Biochemist: What is the target, and where does the binder sit on it?

Structural biologist: It is the ribosomal silencing factor RsfS from Bacteroidota. The site spans a sheet and nearby helices bearing aromatic and aliphatic side chains, bordered by acidic loops. Every structure and change in binding discussed here is predicted, and none is measured.

Biochemist: The target sequence is: MSTQVKVKRRSKLVAEELTDLIVDSIQEIKGKNIVKLDLRLLEDAPTDFFIICEGTSTTQVKGISDNIQRRLKETGLLASHVEGERNALWICLDYFTVVVHVFYPETRHFYELEDLWGDATITQYGSL

The starting design, a helical minibinder of 63 residues, is: MLTKEEYLQLIKDVYEEEKDISDTYARFIIYFYKQAEKAKTDEEADEVYKKFEKEVIPKIKLR

The two are predicted to dock like this:
Amino acid sequence: MSTQVKVKRRSKLVAEELTDLIVDSIQEIKGKNIVKLDLRLLEDAPTDFFIICEGTSTTQVKGISDNIQRRLKETGLLASHVEGERNALWICLDYFTVVVHVFYPETRHFYELEDLWGDATITQYGSL
Amino acid sequence: MLTKEEYLQLIKDVYEEEKDISDTYARFIIYFYKQAEKAKTDEEADEVYKKFEKEVIPKIKLR
């Protein structure tokens, strides 16, 4: 049941555990091409992790964003900032230690964020 | 191509517009400002500025 117990500072997940929940939330809505960038070794990095993914339509991009927000709210976490929901071509969710980017595919291809942060350690999520 | 000091001023101008609106973008802008300060040549500062334009400017426009 809910004997997870372990609430120390009241629901604060460490950043890497938070990324696991976010990735699971994306997969639940069938988000695609999920990548995690670990920025912790970069000097002065503005966050610890990026999560980048895509939906195949703007409706799915919004749905992925909504599901991330719903699942994290259930743990007591609200995004400190949400940007881009109007057009849903690129939604940014700021959870402080983790920033999530949900893209429409052509927008992701155009900006190539993974290349901008090429010094990060990259994890790609997919089947074995 | 601009000088390093000109690139630093361009990044600072964006920071001044954003610091009261979005803490998220202000954090990212500060990061790029620090990277440009570490540049040893105008060419290195130009490379930092190009990354700044790709990462920050489009998100401000999506607002």

What does F28S, in the binder's second helix, do?

Structural biologist: It ranks lower than the start. Neither design can be placed reliably on the target, so contacts cannot explain the drop. Trading a large hydrophobic ring for a small polar group may remove useful packing. The start remains the parent sequence.

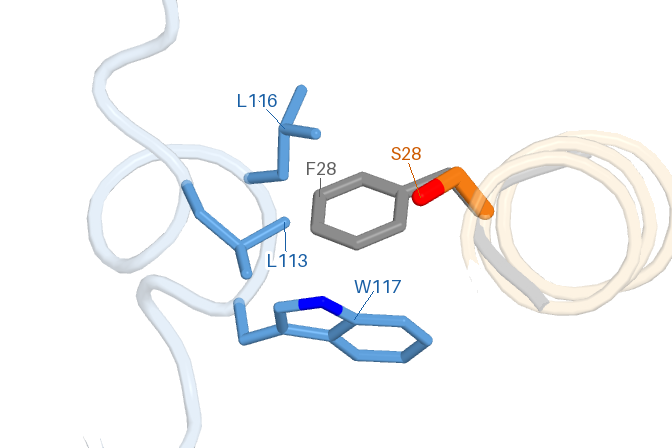
F28S near target Leu113, Leu116 and Trp117, with the old binder laid onto the new pose, the old side chain gray, the new one orange and target residues blue. Throughout, dashed lines are the polar contacts of just the one model drawn; the text goes by what most predictions agree on, which may be fewer bonds.

Biochemist: And E5K with I21K, both in the first helix?

Structural biologist: The predicted effect is neutral, and neither is kept. Binder Lys5 has no lasting contact with the target, and Lys21 only grazes target His81. The added positive charges apparently find no acidic partners there.

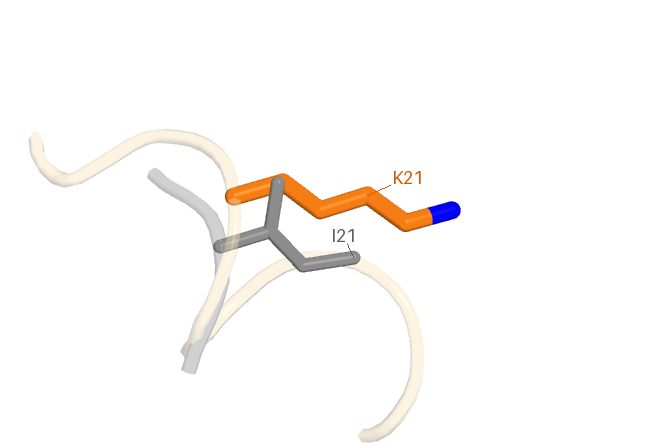
I21K, with no target residue near enough to be drawn.

Biochemist: How does T24N, in the second helix, fare?

Structural biologist: It is inferior by the score and is dropped. Asparagine is still polar but lacks threonine's branching and methyl group. With the binding geometry uncertain before and after, I cannot say which difference matters.

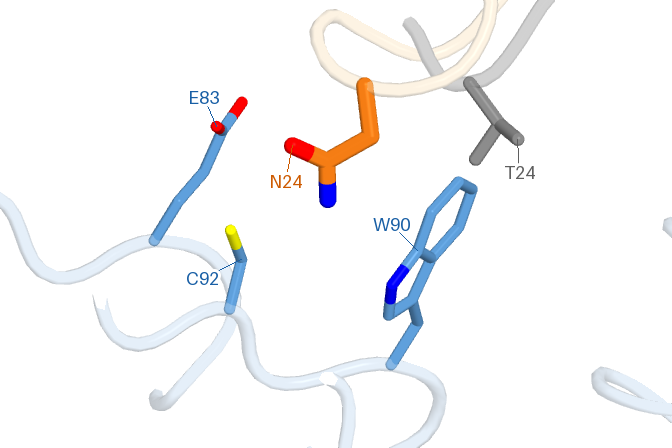
T24N near target Glu83, Trp90 and Cys92, with the old binder laid onto the new pose.

Biochemist: What about reversing a charge in the third helix with K59E?

Structural biologist: The variant ranks about level with the parent sequence, which stays. Neither charge at this position gives a well-defined complex.

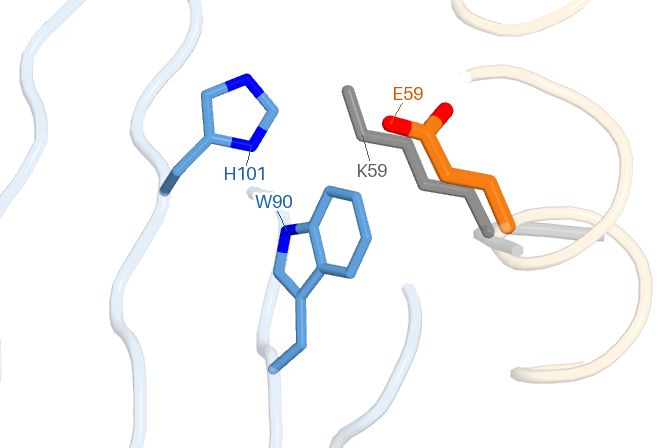
K59E beside target Trp90 and His101.

Biochemist: And R63N, at the binder's C terminus?

Structural biologist: Predicted affinity is essentially unchanged, so arginine stays. A long cationic side chain becomes a short neutral amide, but the binder's placement remains too uncertain to interpret.

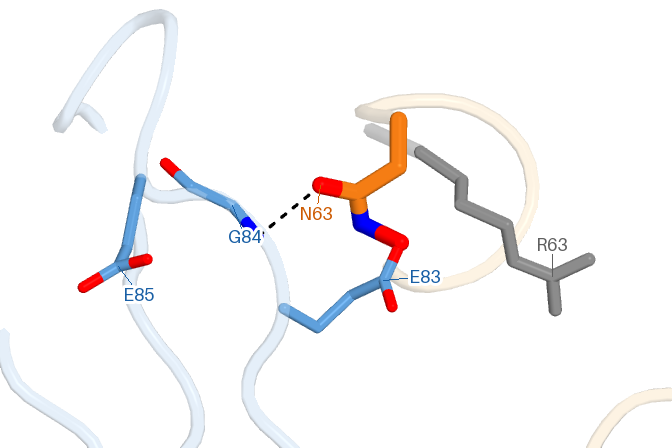
R63N near target Glu83, Gly84 and Glu85.

Biochemist: What happens with F32Y in the second helix and K59L in the third?

Structural biologist: This variant ranks higher and becomes the parent sequence. There is now an interpretable interface: binder Leu59 rests against target Trp90, Cys92 and His101, while binder Tyr32 just brushes target Trp117. Leucine plausibly suits that largely nonpolar face of the sheet better than lysine or glutamate, although the two substitutions arrive together and share the credit.

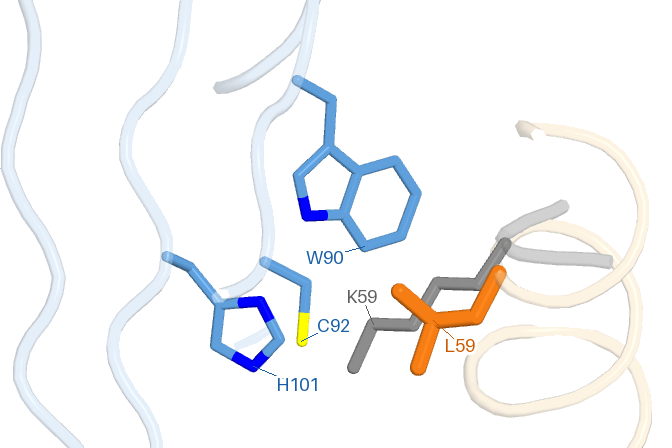
K59L with target Trp90, Cys92 and His101.

Biochemist: What does P58G, next door in the third helix, do?

Structural biologist: Predicted affinity rises sharply, and Gly58 is carried forward. Binder Pro58 lies against target Trp90 and Tyr111, whereas glycine makes a backbone hydrogen bond to Tyr111. Removing the rigid ring may let the helix settle differently.

Other contacts shift too. Binder Ser22 meets target His81 and hydrogen-bonds to target Glu83 as binder Tyr25 loses its bond there. Binder Lys54 loses a hydrogen bond to the target's Tyr111 backbone, binder Glu55 leaves target Leu116, and binder Glu18 approaches the like-charged Glu83. The gain may therefore reflect the whole rearrangement.

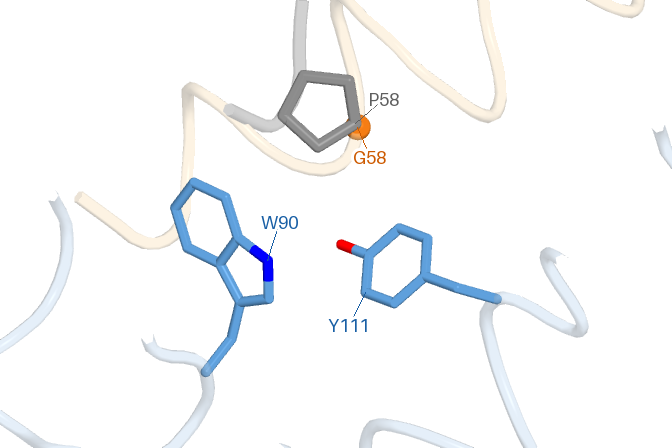
P58G beside target Trp90 and Tyr111.

Biochemist: How does L59F compare with that parent sequence?

Structural biologist: The predicted effect is negative, so leucine stays. Both side chains contact target Trp90, Phe103 and Tyr111, but phenylalanine loses target Leu113. A branched aliphatic group seems to fit among these rings better than another flat ring.

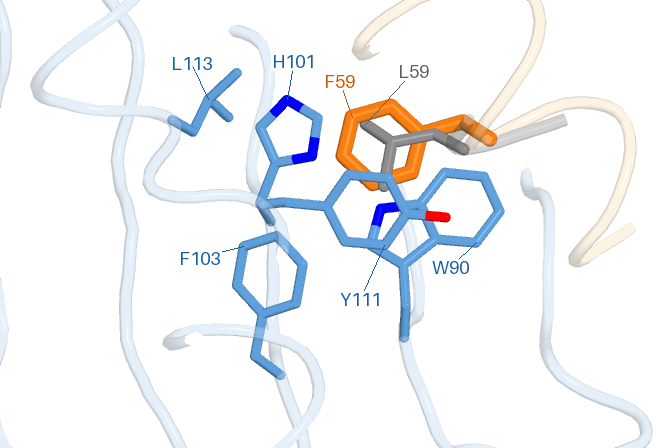
L59F among target Trp90, His101, Phe103, Tyr111 and Leu113.

Biochemist: And F28I, back in the second helix?

Structural biologist: It is superior by the score and joins the parent sequence. Binder Phe28 touches target Pro46, Phe50 and Val99, while isoleucine retains only Pro46. Binder Thr24 gains contact with target Val99, and binder Tyr31 leaves target Ala45. The contacts alone do not explain the gain. Given the earlier serine result, I infer a preference for a hydrophobic side chain of moderate size.

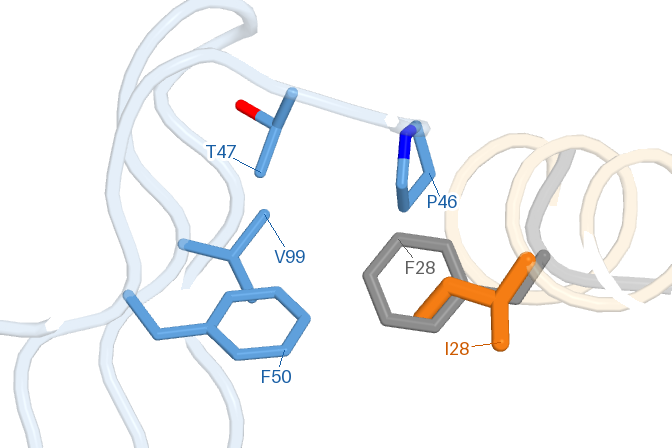
F28I with target Pro46, Thr47, Phe50 and Val99.

Biochemist: What comes of E55F, in the third helix?

Structural biologist: Predicted affinity falls steeply, and glutamate is retained. Binder Glu55 lies against target Leu113 and Trp117 and hydrogen-bonds to that tryptophan. Phenylalanine additionally reaches target Phe50, Trp90 and Leu116 but cannot make the bond.

Although binder Tyr31 regains target Ala45, binder Gly58 loses its bond to target Tyr111, and binder Tyr25 and Leu59 leave target Trp90 and Phe103, respectively. The ring appears to gain its own packing at its neighbours' expense.

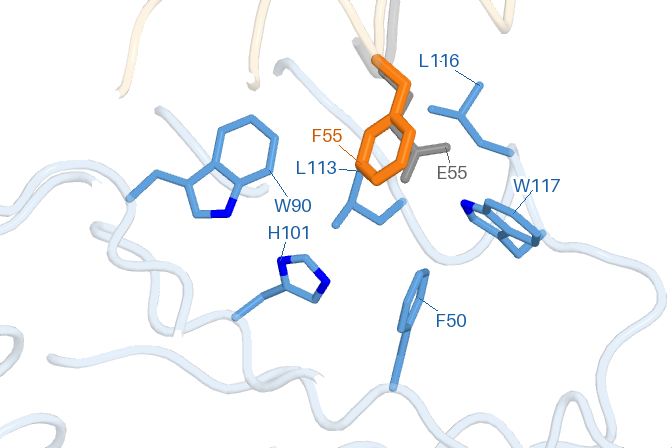
E55F among target Phe50, Trp90, Leu113, Leu116 and Trp117.

Biochemist: What about K34H, in the second helix, together with R63G?

Structural biologist: That variant ranks far lower and is discarded. Binder His34 still touches target Asp44 but lacks lysine's salt bridge. Binder Gly63 loses arginine's salt bridge to target Glu83 and merely skims the surface, while binder Ser22 and Tyr25 lose their interactions with Glu83. Lost charge pairing is a likely cause, though I cannot divide the cost between the substitutions.

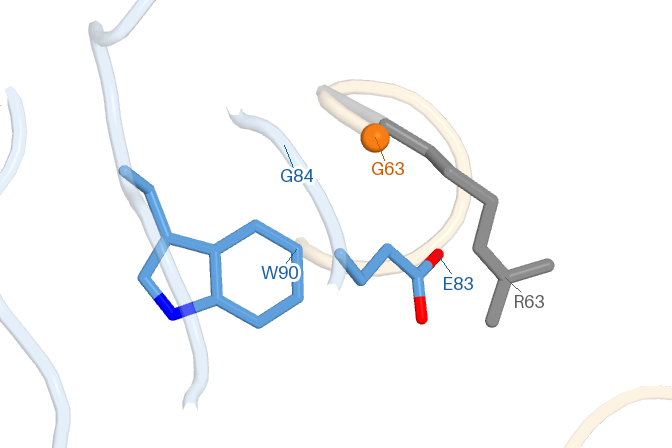
R63G near target Glu83, Gly84 and Trp90.

Biochemist: And Y32F combined with E55Q?

Structural biologist: The predicted effect is strongly negative, so neither is kept. In the parent sequence, binder Tyr32 leans on target Trp117, and binder Glu55 hydrogen-bonds to it. Phe32 has no stable target contact, and Gln55 sits against target Leu113 and Leu116 without that bond. Binder Lys54 trades target Leu116 for a salt bridge with target Glu112. Both substitutions are chemically small, yet both let go of Trp117, which may explain their joint cost.

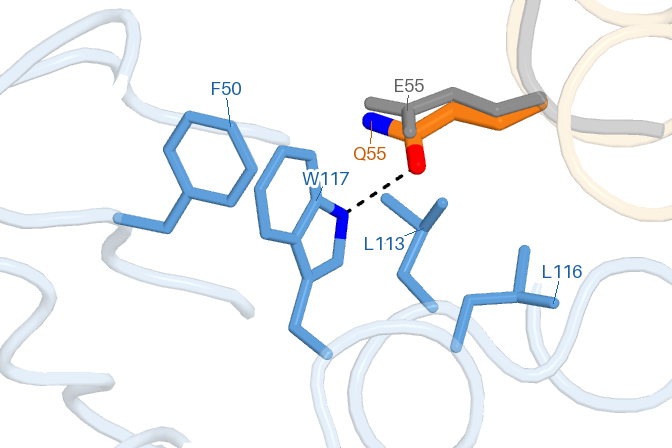
E55Q with target Phe50, Leu113, Leu116 and Trp117.

Biochemist: How do D23P and L62V fare together?

Structural biologist: Predicted affinity rises, and both enter the parent sequence. Binder Pro23, at the start of the second helix, meets target His81, where aspartate has no persistent contact. Proline is often well tolerated in a helix's first turn. At the end of the third helix, binder Val62 keeps leucine's contact with target Trp90 but gives up Tyr111.

Binder Tyr25 moves from target Glu83 to His101, binder Ile28 reaches target Phe50, and binder Arg63 gains a backbone hydrogen bond to target Asn87, while binder Ser22 leaves His81. Either substitution could be responsible.

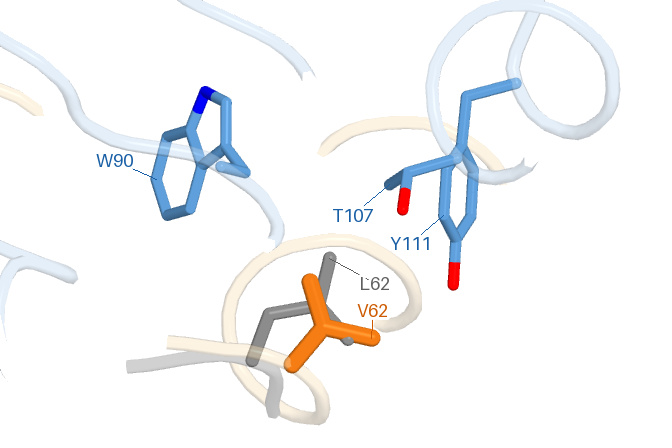
L62V beside target Trp90, Thr107 and Tyr111.

Biochemist: What is the result of T24I with V62N?

Structural biologist: The pair is inferior by the score and is set aside. Binder Ile24 still contacts target Asp94 and Val99 but has no hydroxyl for threonine's hydrogen bond to Asp94. Binder Asn62 stays on target Trp90 and adds a hydrogen bond to Tyr111. However, the contacts just gained with target His101, Phe50 and Asn87 disappear, and the new bond apparently does not compensate.

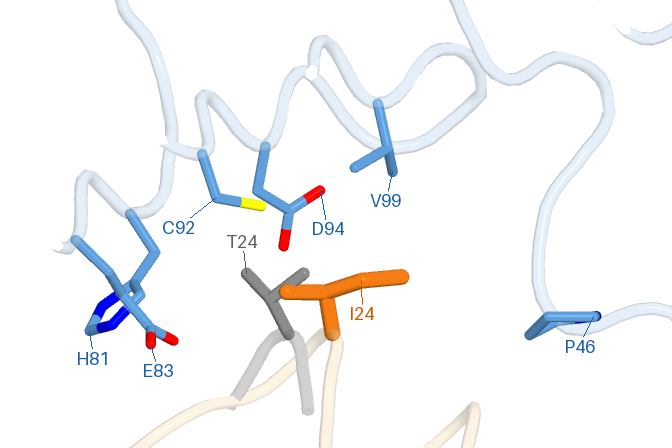
T24I near target Pro46, His81, Cys92, Asp94 and Val99.

Biochemist: And Y32N by itself?

Structural biologist: It ranks much lower, so tyrosine stays. Binder Asn32 loses target Trp117 and only glances off Leu116. Binder Glu55 replaces Lys54 against that leucine, and binder Val62 shifts from target Trp90 to Leu89 and Tyr111. This substitution isolates position 32 as important. Since phenylalanine also misses Trp117 in the earlier paired variant, tyrosine's ring and hydroxyl may both contribute.

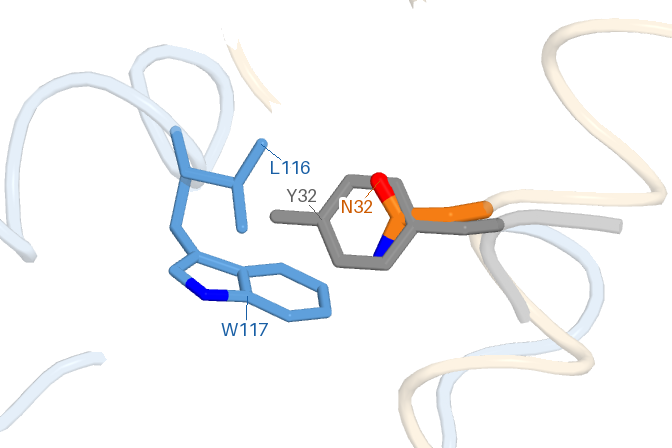
Y32N beside target Leu116 and Trp117.

Biochemist: What do P23T and R63K do together?

Structural biologist: Predicted affinity falls, and the parent sequence stands. Binder Thr23 scarcely reaches target His81. Binder Lys63 preserves the salt bridge to target Glu83 and the contact with Trp90, but the backbone bond to Asn87 goes. Binder Tyr25 leaves target His101, and binder Val62 again slides from Trp90 to Leu89 and Tyr111. Keeping the charge seems insufficient in this pair, though the loss of proline could equally be the cause.

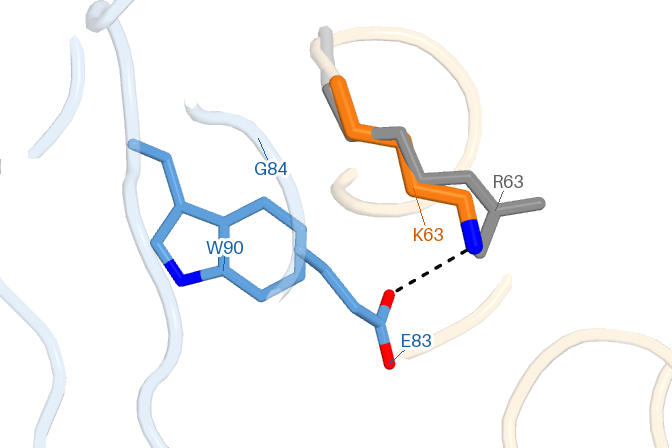
R63K with target Glu83, Gly84 and Trp90.

Biochemist: How about Y25R, in the second helix?

Structural biologist: It is comparable by the score and is not adopted. Binder Arg25 stays against target Trp90 and exchanges tyrosine's His101 contact for a salt bridge with target Glu83. Binder Ser22 gains packing and a hydrogen bond with target His81, and binder Val62 reaches target Tyr111. The gains and losses seem to balance.

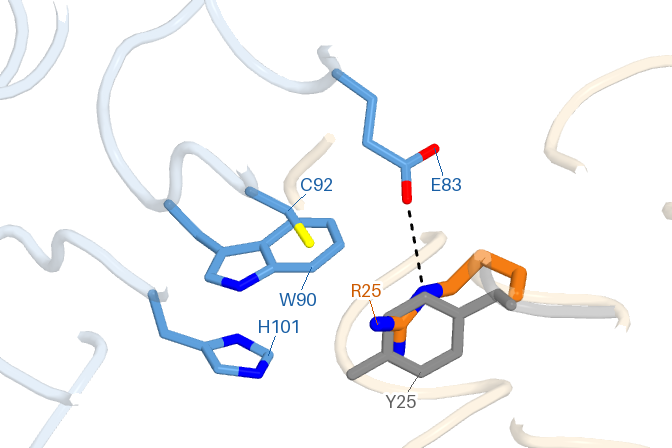
Y25R among target Glu83, Trp90, Cys92 and His101.

Biochemist: And T24K with Y25S?

Structural biologist: The predicted effect is large and negative, and neither is retained. Binder Lys24 forms a salt bridge with target Glu83 and lies along Cys92, Asp94 and Val99, but loses threonine's bond to Asp94. Binder Ser25 gives up target Trp90 and His101 and hardly reaches Glu83.

Binder Arg27 gains target Pro46 but loses its bond to the Phe96 backbone, binder Ile28 leaves target Phe50, and binder Gly58 loses its bond to target Tyr111. A new salt bridge probably cannot offset such widespread disruption.

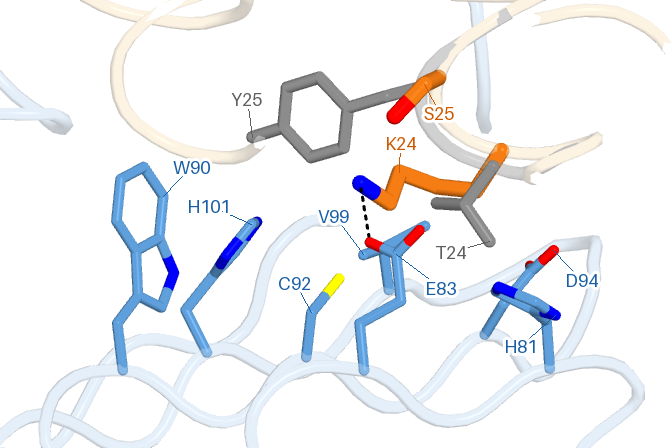
T24K and Y25S near target Glu83, Trp90, Cys92, Asp94, Val99 and His101.

Biochemist: Which design ranks highest overall?

Structural biologist: The one carrying D23P, F28I, F32Y, P58G, K59L and L62V. It ranks far above the start, and its interface is predicted with confidence.

Its sequence is: MLTKEEYLQLIKDVYEEEKDISPTYARIIIYYYKQAEKAKTDEEADEVYKKFEKEVIGLIKVR

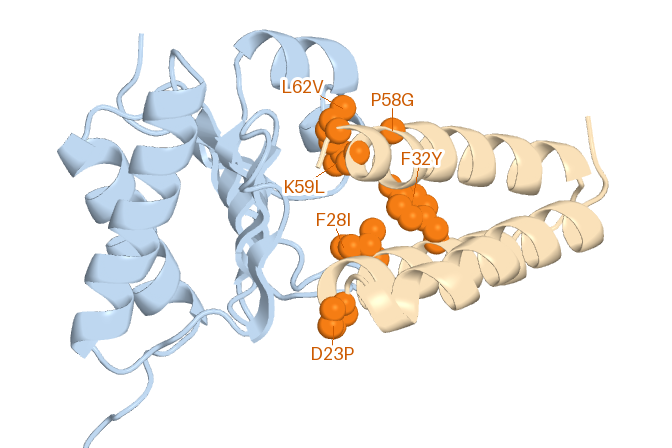
The whole final complex, with the target pale blue, the binder pale orange and side chains that differ from the start as orange spheres.

Biochemist: So what does this target want from a binder?

Structural biologist: The predictions favor moderately sized hydrophobic side chains on the binder's second and third helices: Ile28 against target Pro46 and Phe50, and Leu59 against target Trp90, Phe103 and Tyr111. Beside them, binder Gly58 offers its backbone to Tyr111, while binder Tyr32 and Glu55 hold target Trp117 through packing and hydrogen bonding. Binder position 25 seems to need enough length to reach Trp90, with tyrosine and arginine both serving. Binder Pro23 and Val62 are favored as a pair.

Around that centre, the predictions favor partners for the target's acids: binder Thr24 and Arg27 for Asp94, binder Lys34 and Lys38 for the Glu43 and Asp44 loop, binder Lys54 for Glu112, and binder Arg63 for Glu83. Support for these comes mainly from modelled contacts and paired substitutions.

They disfavor phenylalanine at binder positions 28, 55 and 59, proline at 58, small polar residues at 28 and 32, and removing the positive charges at 34 and 63 together. Above all, they argue against adding a contact at the price of the packing and hydrogen bonds around it.